# Recognizing a strand of a fungal prolyl 4-hydroxylase

A site built from β-strands and loops poses two chemical problems at once. Its backbone groups need hydrogen-bond partners in return for the water they lose, while its mixed hydrophobic and charged side chains need a complementary surface. Here a 68-residue minibinder faced such a site on a putative prolyl 4-hydroxylase 4 from Sordariomycetes.

Target sequence, possibly a single domain: MVNDTKQVFDDDIRSSQSARVPRADVVAACLEQRVKSILGNVQHAETEPIQIVKYEVGERYRLHVDWFFTPQNETVKSKNETRQWNRLASIFAYLDDDCIGGETHFPELSPISSTMDSRKFRLEGSGKGLYVKPRKGSAILWNNLHANGSGDLRVAHAGLPVSSGRKIGMNIWSKFFLDRQMIGEAH

Starting binder, the first lead: DDDDDDDDFNVILYIDLDKDGDFTIVAIVRDEDDDEAEVTEVTFKPSDKGKAIAFIRFLFNLAFQRPA

Folding the sequences together gives this model.
């Protein structure tokens, strides 16, 4: 059974500095439109505020999932009702890669082929799973939820310790209200 | 007896913009029953940006296909 402590903010789980990008920011609005474009007719709500994170030497983010074990509540004032939501998709963009270490590790997503670009993925000495190297100008996108709205355990991941330099990334999380169908009409 | 068809694909996309402006998408796709993920790499020229976006949309929609 997955430990519920992974859903609580905990300094022992993640050691980093972070800041939010204001929603009124022109760059944030542009990124929101791009997320809508790539999601297509997959139903979604607006993203959470965009988060910039910085990892210094020794800092990491222990194994976790981005989706919430207990869906989050949001009160809709106009209807005086509460709706539940979870994180549909995650995007992690690497804004700076002046570092050694700091890979993103997905233990449950071992690739079949061992021949992958070693500039993008760590292959040597790797345990089980996928290791993504920080590379400025690259991004990882993944689905957090199964089609039925339950959280997918296969996307558990960790930010491995930075051994030298620093890593700067950007988190974007799209929201999905669980009272909707996943696929809607495209117009 | 369609309960075995409720599984969806898990899809991870790695997107990289190289110095020549090409878009490389690495799709890592796992079936519910498999321990390993299939890896597909596709590179789009800058003039094919629309095709790259359509490919991303296709992969995300594939992950959420309705059960039979």
């Amino acid at each position: 059974m997955v430990n519920d402590t992974k859903q609580v903010f905990d300094d022992d789980i993640r050691s980093s500095q972070s800041a939010r990008v204001p929603r009124a920011d022109v760059v944030a609005a542009c990124l929101e439109q791009r997320v809508k474009s790539i999601l297509g007719n997959v139903q979604h709500a607006e993203t959470e505020p965009i988060q910039i994170v910085k990892y210094e030497v020794g800092e990491r983010y222990r194994l976790h999932v981005d989706w919430f074990f207990t869906p989050q509540n949001e009160t809709v004032k106009s209807k005086n009702e509460t709706r539940q939501w979870n994180r549909l998709a995650s995007i992690f963009a690497y804004l700076d890669d002046d570092c050694i270490g700091g890979e993103t590790h997905f233990p449950e997503l071992s690739p079949i082929s061992s021949t992958m670009d070693s500039r993008k993925f760590r292959l040597e000495g790797s345990g089980k799973g996928l290791y993504v190297k920080p590379r400025k100008g690259s991004a990882i996108l993944w689905n957090n939820l199964h089609a039925n709205g339950s959280g997918d355990l296969r996307v558990a991941h960790a930010g491995l310790p930075v051994s030298s330099g620093r890593k700067i990334g950007m988190n974007i999380w799209s929201k999905f209200f669980l009272d909707r169908q996943m696929i809607g009409e495209a117009h | 007896d369609d309960d075995d068809d409720d599984d969806d694909f898990n899809v991870i996309l790695y997107i990289d913009l190289d110095k020549d402006g090409d878009f490389t998408i690495v799709a890592i796709v796992r079936d519910e029953d498999d321990d390993e993920a299939e890896v597909t790499e596709v590179t789009f020229k800058p003039s094919d940006k629309g095709k790259a976006i359509a490919f991303i949309r296709f992969l995300f929609n594939l992950a959420f296909q309705r059960p039979a």

Binding was never measured; all structures and effects came from computational prediction. Throughout, substitutions are in the binder, and contact partners belong to the target.

## Round 1: K49N, F64M

In the binder's helix, K49 lay near the like-charged target R34, while F64 nestled among V42, L88, N143, H146, M182 and I183. Predicted stability hardly changed, and the current lead stayed. N49 had no steady partner, and M64 retained only V42, N143 and M182. Relief of repulsion may have offset reduced packing.

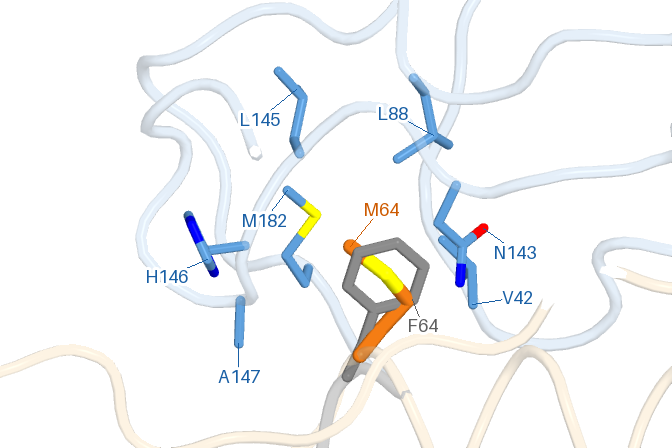
F64M near target V42, L88 and M182, with the old side chain gray, the new one orange and target residues blue. Only one of the repeated predictions is pictured each time, with dashes for its possible hydrogen bonds; the description keeps to bonds found in a majority of the models.

## Round 2: I15P, F64V

I15, in the binder's first strand, paired with the backbone of target A139 and touched L141; F64 occupied the V42 patch. The substitutions were predicted to destabilize the complex severely and were discarded. No reliable binding arrangement emerged. Proline lacks an amide hydrogen and plausibly disrupted strand pairing, although the smaller valine may have contributed.

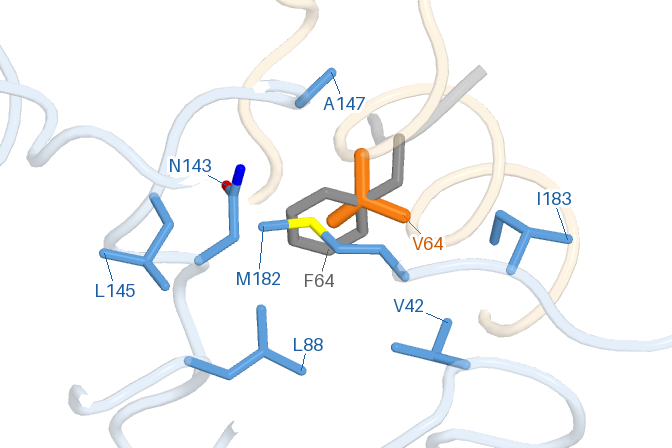
F64V amid target V42, L88, M182 and I183.

## Round 3: V11I, N61G

Binder V11 grazed target L141, W142 and N143, while helical N61 hydrogen-bonded to N41. The modelled complex was about as stable as before, so neither substitution was kept. I11 remained peripheral and G61 merely brushed V42, suggesting that the N41 bond was dispensable.

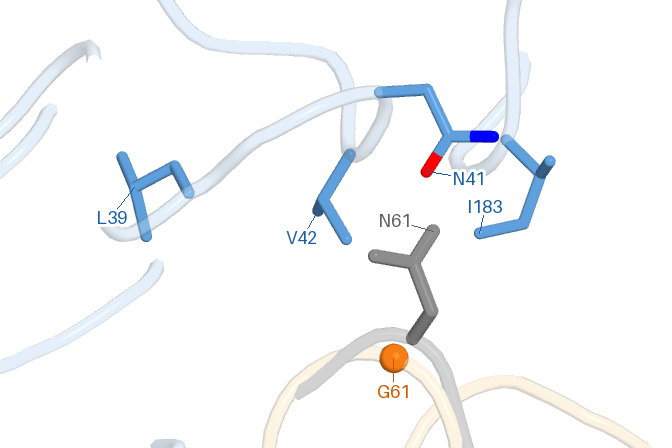
N61G beside target N41 and V42.

## Round 4: V11I, D31Q

V11 skirted target L141 to N143, and D31, in the second strand, scarcely reached R154. No appreciable change in stability was predicted, and the current lead stood. I11 gained a backbone hydrogen bond to N143, evidently without net benefit, while Q31 stayed marginal.

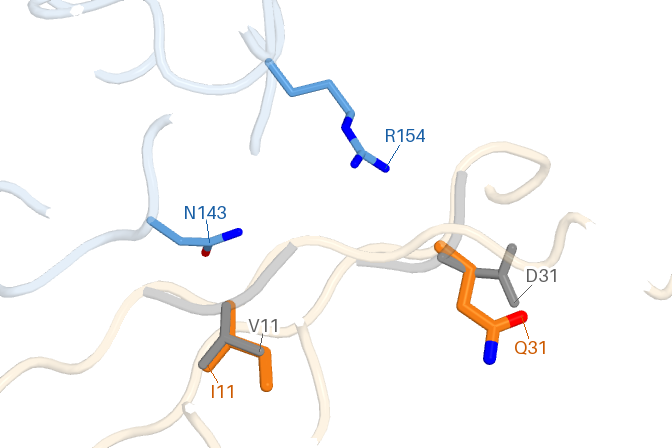
V11I and D31Q with target N143 and R154.

## Round 5: L17Y, E36D, F60T

Strand residue L17 brushed target G137, loop residue E36 touched I112, and helical F60 rested against L141 and N143. This combination left predicted stability about level and was set aside. Y17 and D36 behaved like their predecessors. T60 hydrogen-bonded to the I38 backbone, perhaps compensating for the lost aromatic packing.

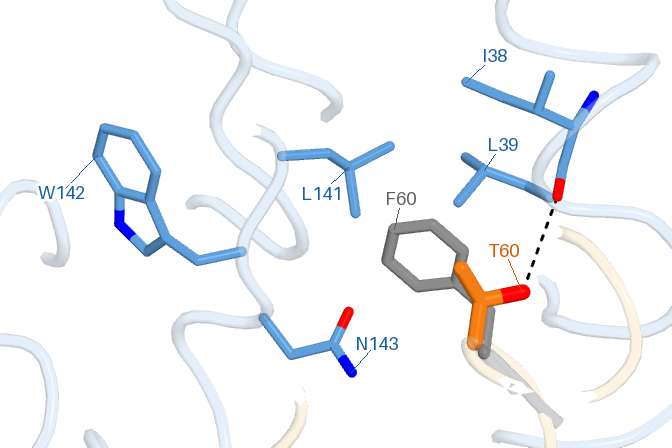
F60T near target I38, L141 and N143.

## Round 6: A37L, E38I, F60H

Loop residue A37 made backbone hydrogen bonds with target S110 and I112, E38 touched I112, and F60 met L141 and N143. Strong destabilization was predicted, and the set was rejected. L37 packed against L109, S110 and P111 without those bonds, I38 disengaged, and H60 touched L39 and V42 while bonding to N143. Lost loop pairing was a likely cause, though no substitution was isolated.

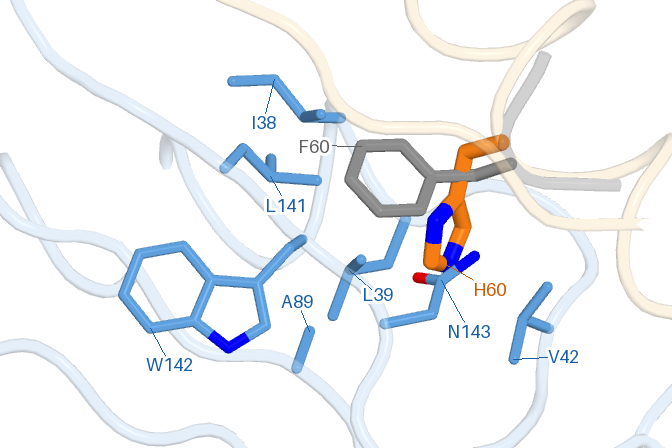
F60H among target L39, V42 and N143.

## Round 7: Y14W, V26Q, R30W

On the binder's sheet, Y14 contacted target K120, F121 and V132 and hydrogen-bonded to S138. V26 touched F121, while R30 bonded to the E108 backbone and lay against L109 and R154. Together the substitutions were predicted to destabilize the complex greatly, and none was retained. The binder could not be placed reliably. Crowding by tryptophan or loss of polar contacts might have been responsible.

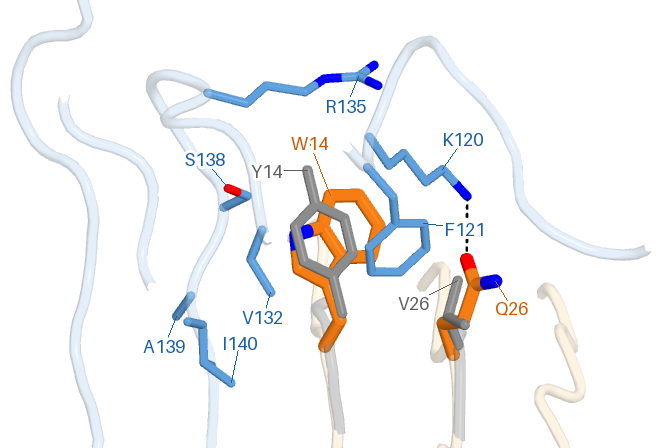
Y14W and V26Q near target K120, F121 and S138.

## Round 8: N10A, R57Q

N10, in the first strand, hydrogen-bonded to target D152; helical R57 bonded to S37 and touched G40. The pair was predicted to stabilize the complex and entered the current lead. A10 packed against R154, while Q57 kept the S37 backbone bond and G40 contact and added I38. Binder F9 and V11 gained backbone hydrogen bonds to target N143. A smaller residue between them may have let the strand settle, but either substitution could have helped.

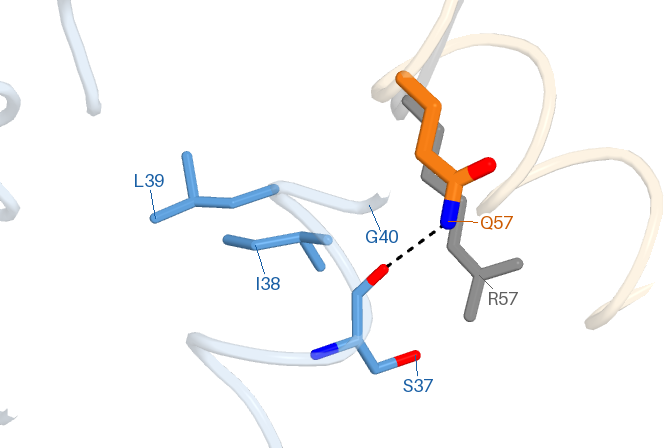
R57Q beside target S37, I38 and G40.

## Round 9: V11N, Y14L, D31E

V11 now paired with target N143. Y14 bonded to S138 amid K120, F121, V132 and I140, and D31 grazed R154. Computed stability was essentially unchanged, leaving the current lead in place. N11 lost its pairing, L14 kept K120, F121 and I140, and E31 remained peripheral. A new backbone bond between binder L17 and target G137 possibly balanced the losses.

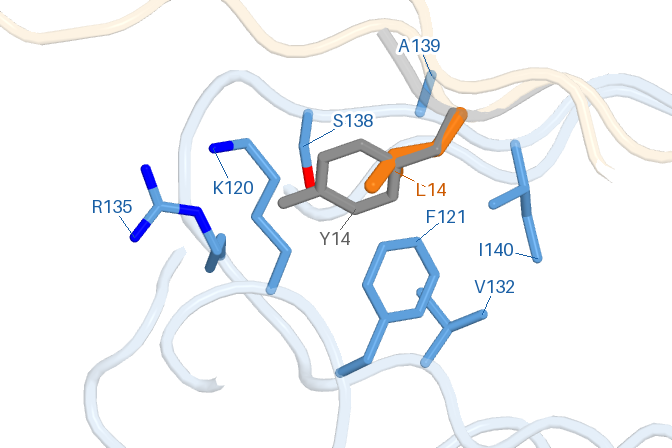
Y14L among target K120, F121, S138 and I140.

## Round 10: V11I, Y14L, E32K

V11 paired with target N143, Y14 sat between F121 and S138, and loop residue E32 hardly reached R154. Stabilization of the complex was predicted, and all three substitutions were carried forward. I11 preserved the pairing, L14 touched K120, F121 and I140, and K32 stayed marginal. Binder F60 also regained target N143. Isoleucine favors strands more than asparagine does, which may explain the contrast with round 9, although the charge substitutions differed too.

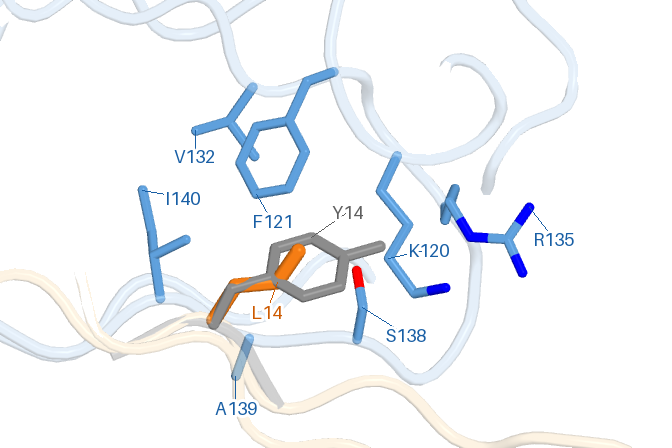
Y14L facing target K120, F121 and I140.

## Round 11: A10I, L13I, E36K

A10 touched target R154, L13 paired with and packed against L141, and E36 lay against S110 and I112. The prediction was a destabilized complex, so the current lead remained. I10 added L109, I13 kept only its backbone bond, and K36 lost S110. Binder R30 lost its salt bridge to target E108 and its backbone hydrogen bond to R154, perhaps displaced by the bulkier I10.

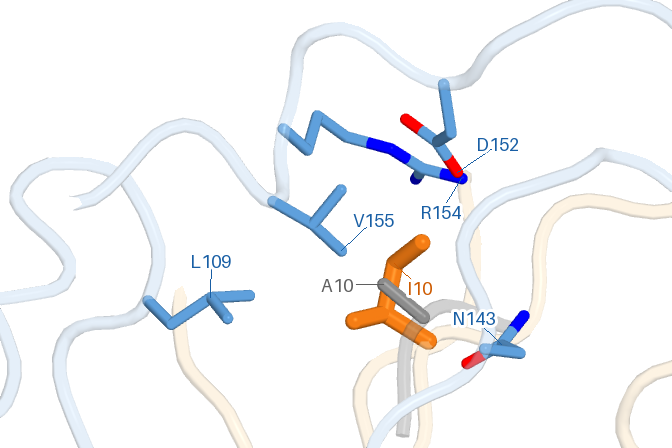
A10I near target L109 and R154.

## Round 12: A10D, R30Q, N61D

A10 rested on target R154, R30 engaged E108, L109 and R154, and N61 bonded to N41. These substitutions were predicted to destabilize the complex markedly and were dropped. D10 formed a salt bridge with R154 but approached the like-charged D152. Q30 bonded only to S110, and D61 kept N41. Binder A37 also lost its backbone bond to target S110. Repulsion and a loosened loop probably outweighed the new ion pair.

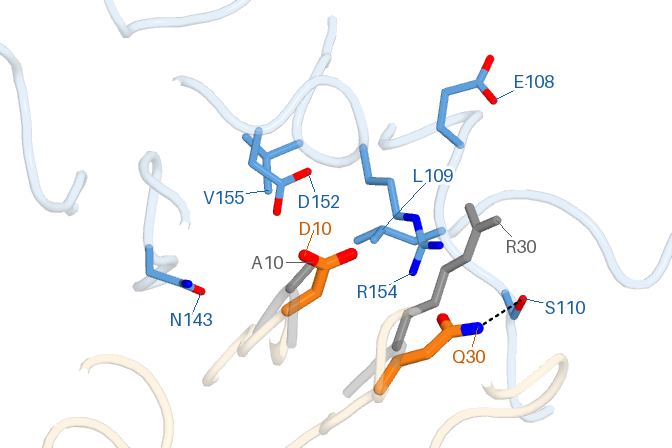
A10D and R30Q with target E108, S110, D152 and R154.

## Round 13: L13Q, V26Y, N61D

L13 lay along target L141, V26 touched F121, and N61 bonded to N41. Neither stabilization nor destabilization was evident in the prediction, and the set was not adopted. Q13 kept its backbone bond but lost packing, and D61 largely disengaged. Y26 added packing and a hydrogen bond to K120, possibly making up the difference.

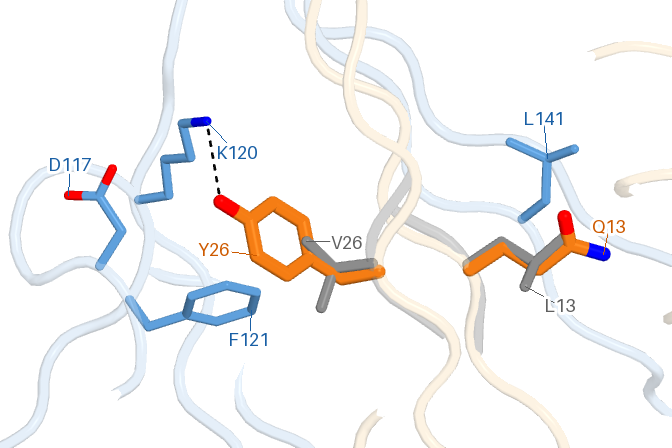
L13Q and V26Y near target K120, F121 and L141.

## Round 14: I12V, E36K

I12 pointed from the first strand into target F106, L109 and W142, while E36 touched S110 and I112. Predicted stability held roughly steady, and the current lead was retained. Both new residues kept the same partners, suggesting that valine sufficed for this hydrophobic cluster and that charge at binder position 36 mattered little.

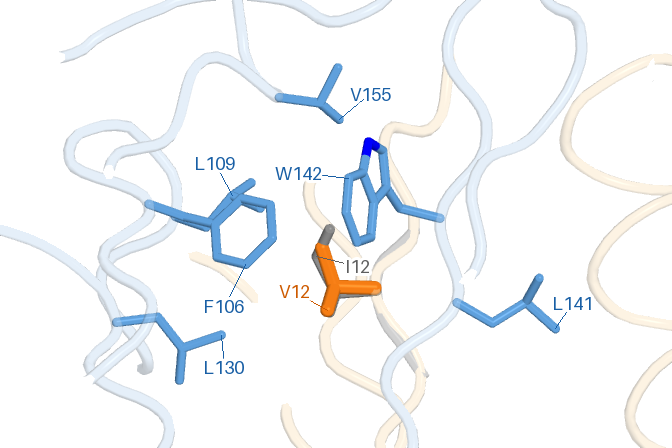
I12V against target F106, L109 and W142.

## Round 15: V26F, F60I, R66T

V26 touched target F121, F60 contacted L39, L141 and N143, and R66, in the tail, brushed N148. The computed effect on stability was negligible, so nothing was carried forward. F26 added D117 and K120, I60 met I38, L39, V42 and L141, and T66 had no lasting partner. Both packing sites apparently accepted different hydrophobic shapes.

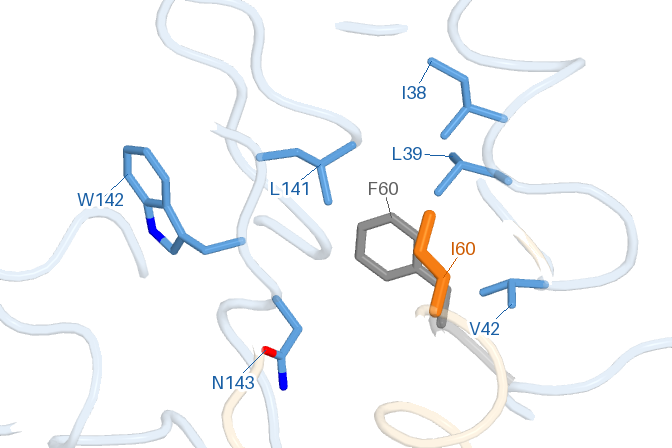
F60I among target I38, L39, V42 and L141.

## Round 16: D18A, A63G, F64L

D18 grazed target K120; in the helix, A63 touched N143 and F64 contacted V42, L88, N143, L145 and M182. The complex was predicted to be similarly stable, and the current lead stayed. A18 and G63 made little or no contact. L64 retained every partner except L145, suggesting that an aromatic ring was unnecessary there.

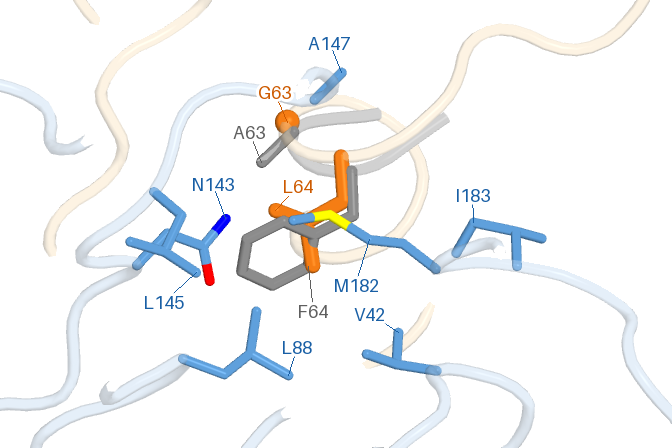
F64L and A63G near target V42, L88, N143 and M182.

## Round 17: I12V, L13I, L59V

I12 sat against target F106, L109 and W142, L13 paired with L141, and helical L59 had no steady partner. This set was predicted to stabilize the complex and was adopted. V12 additionally reached L130 and I140, I13 kept both pairing and packing, and V59 remained off the interface. Because I12V and L13I had each appeared without a gain, the benefit may have come from their combination or from L59V adjusting the binder's own packing.

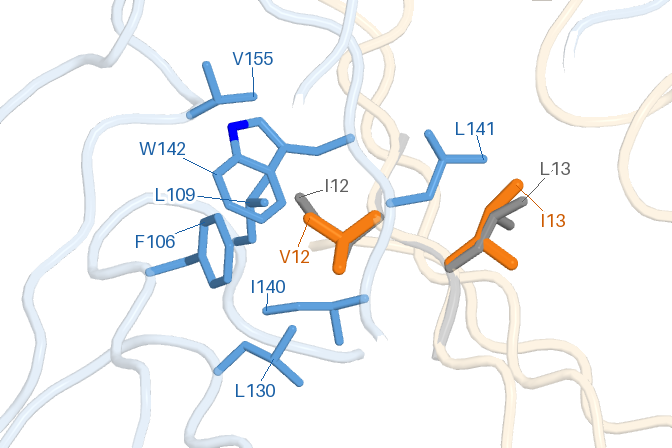
I12V and L13I with target F106, L130, I140, L141 and W142.

## What the target wants from a binder

The best design came from round 17 and carried N10A, V11I, I12V, L13I, Y14L, E32K, R57Q and L59V. Together these were predicted to stabilize the complex greatly relative to the start, with a confidently modelled interface.

Final binder: DDDDDDDDFAIVILIDLDKDGDFTIVAIVRDKDDDEAEVTEVTFKPSDKGKAIAFIQFVFNLAFQRPA

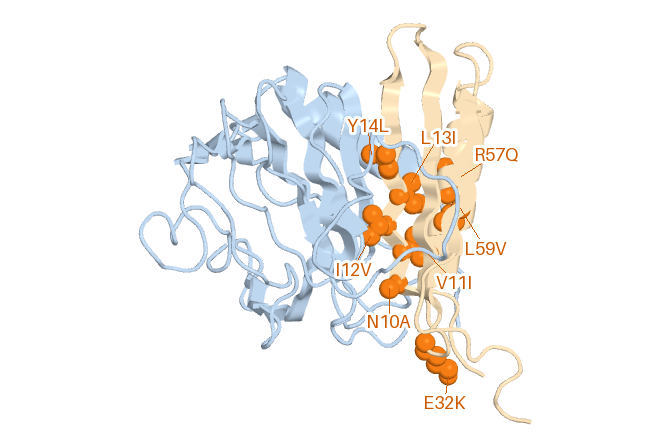
The final complex, with the target pale blue, the binder pale orange and substituted side chains as orange spheres.

The predictions favored a binder strand whose positions 11, 13, 15 and 17 paired with the backbone of target N143, L141, A139 and G137. Along it they favored alanine at 10, β-branched hydrophobic residues at 11 to 13, and leucine at 14, although each gain involved several substitutions. Binder R30 and the A37 backbone held the target loop from E108 to I112. On the helix, Q57 bonded to target S37, while positions 60 and 64 covered the surface around target V42 and accepted several hydrophobic side chains.

The predictions disfavored combinations that put proline in the pairing strand, bulk or negative charge at binder position 10, or tryptophan at 14 and 30, as well as those that cost R30 or A37 their hold on the target loop.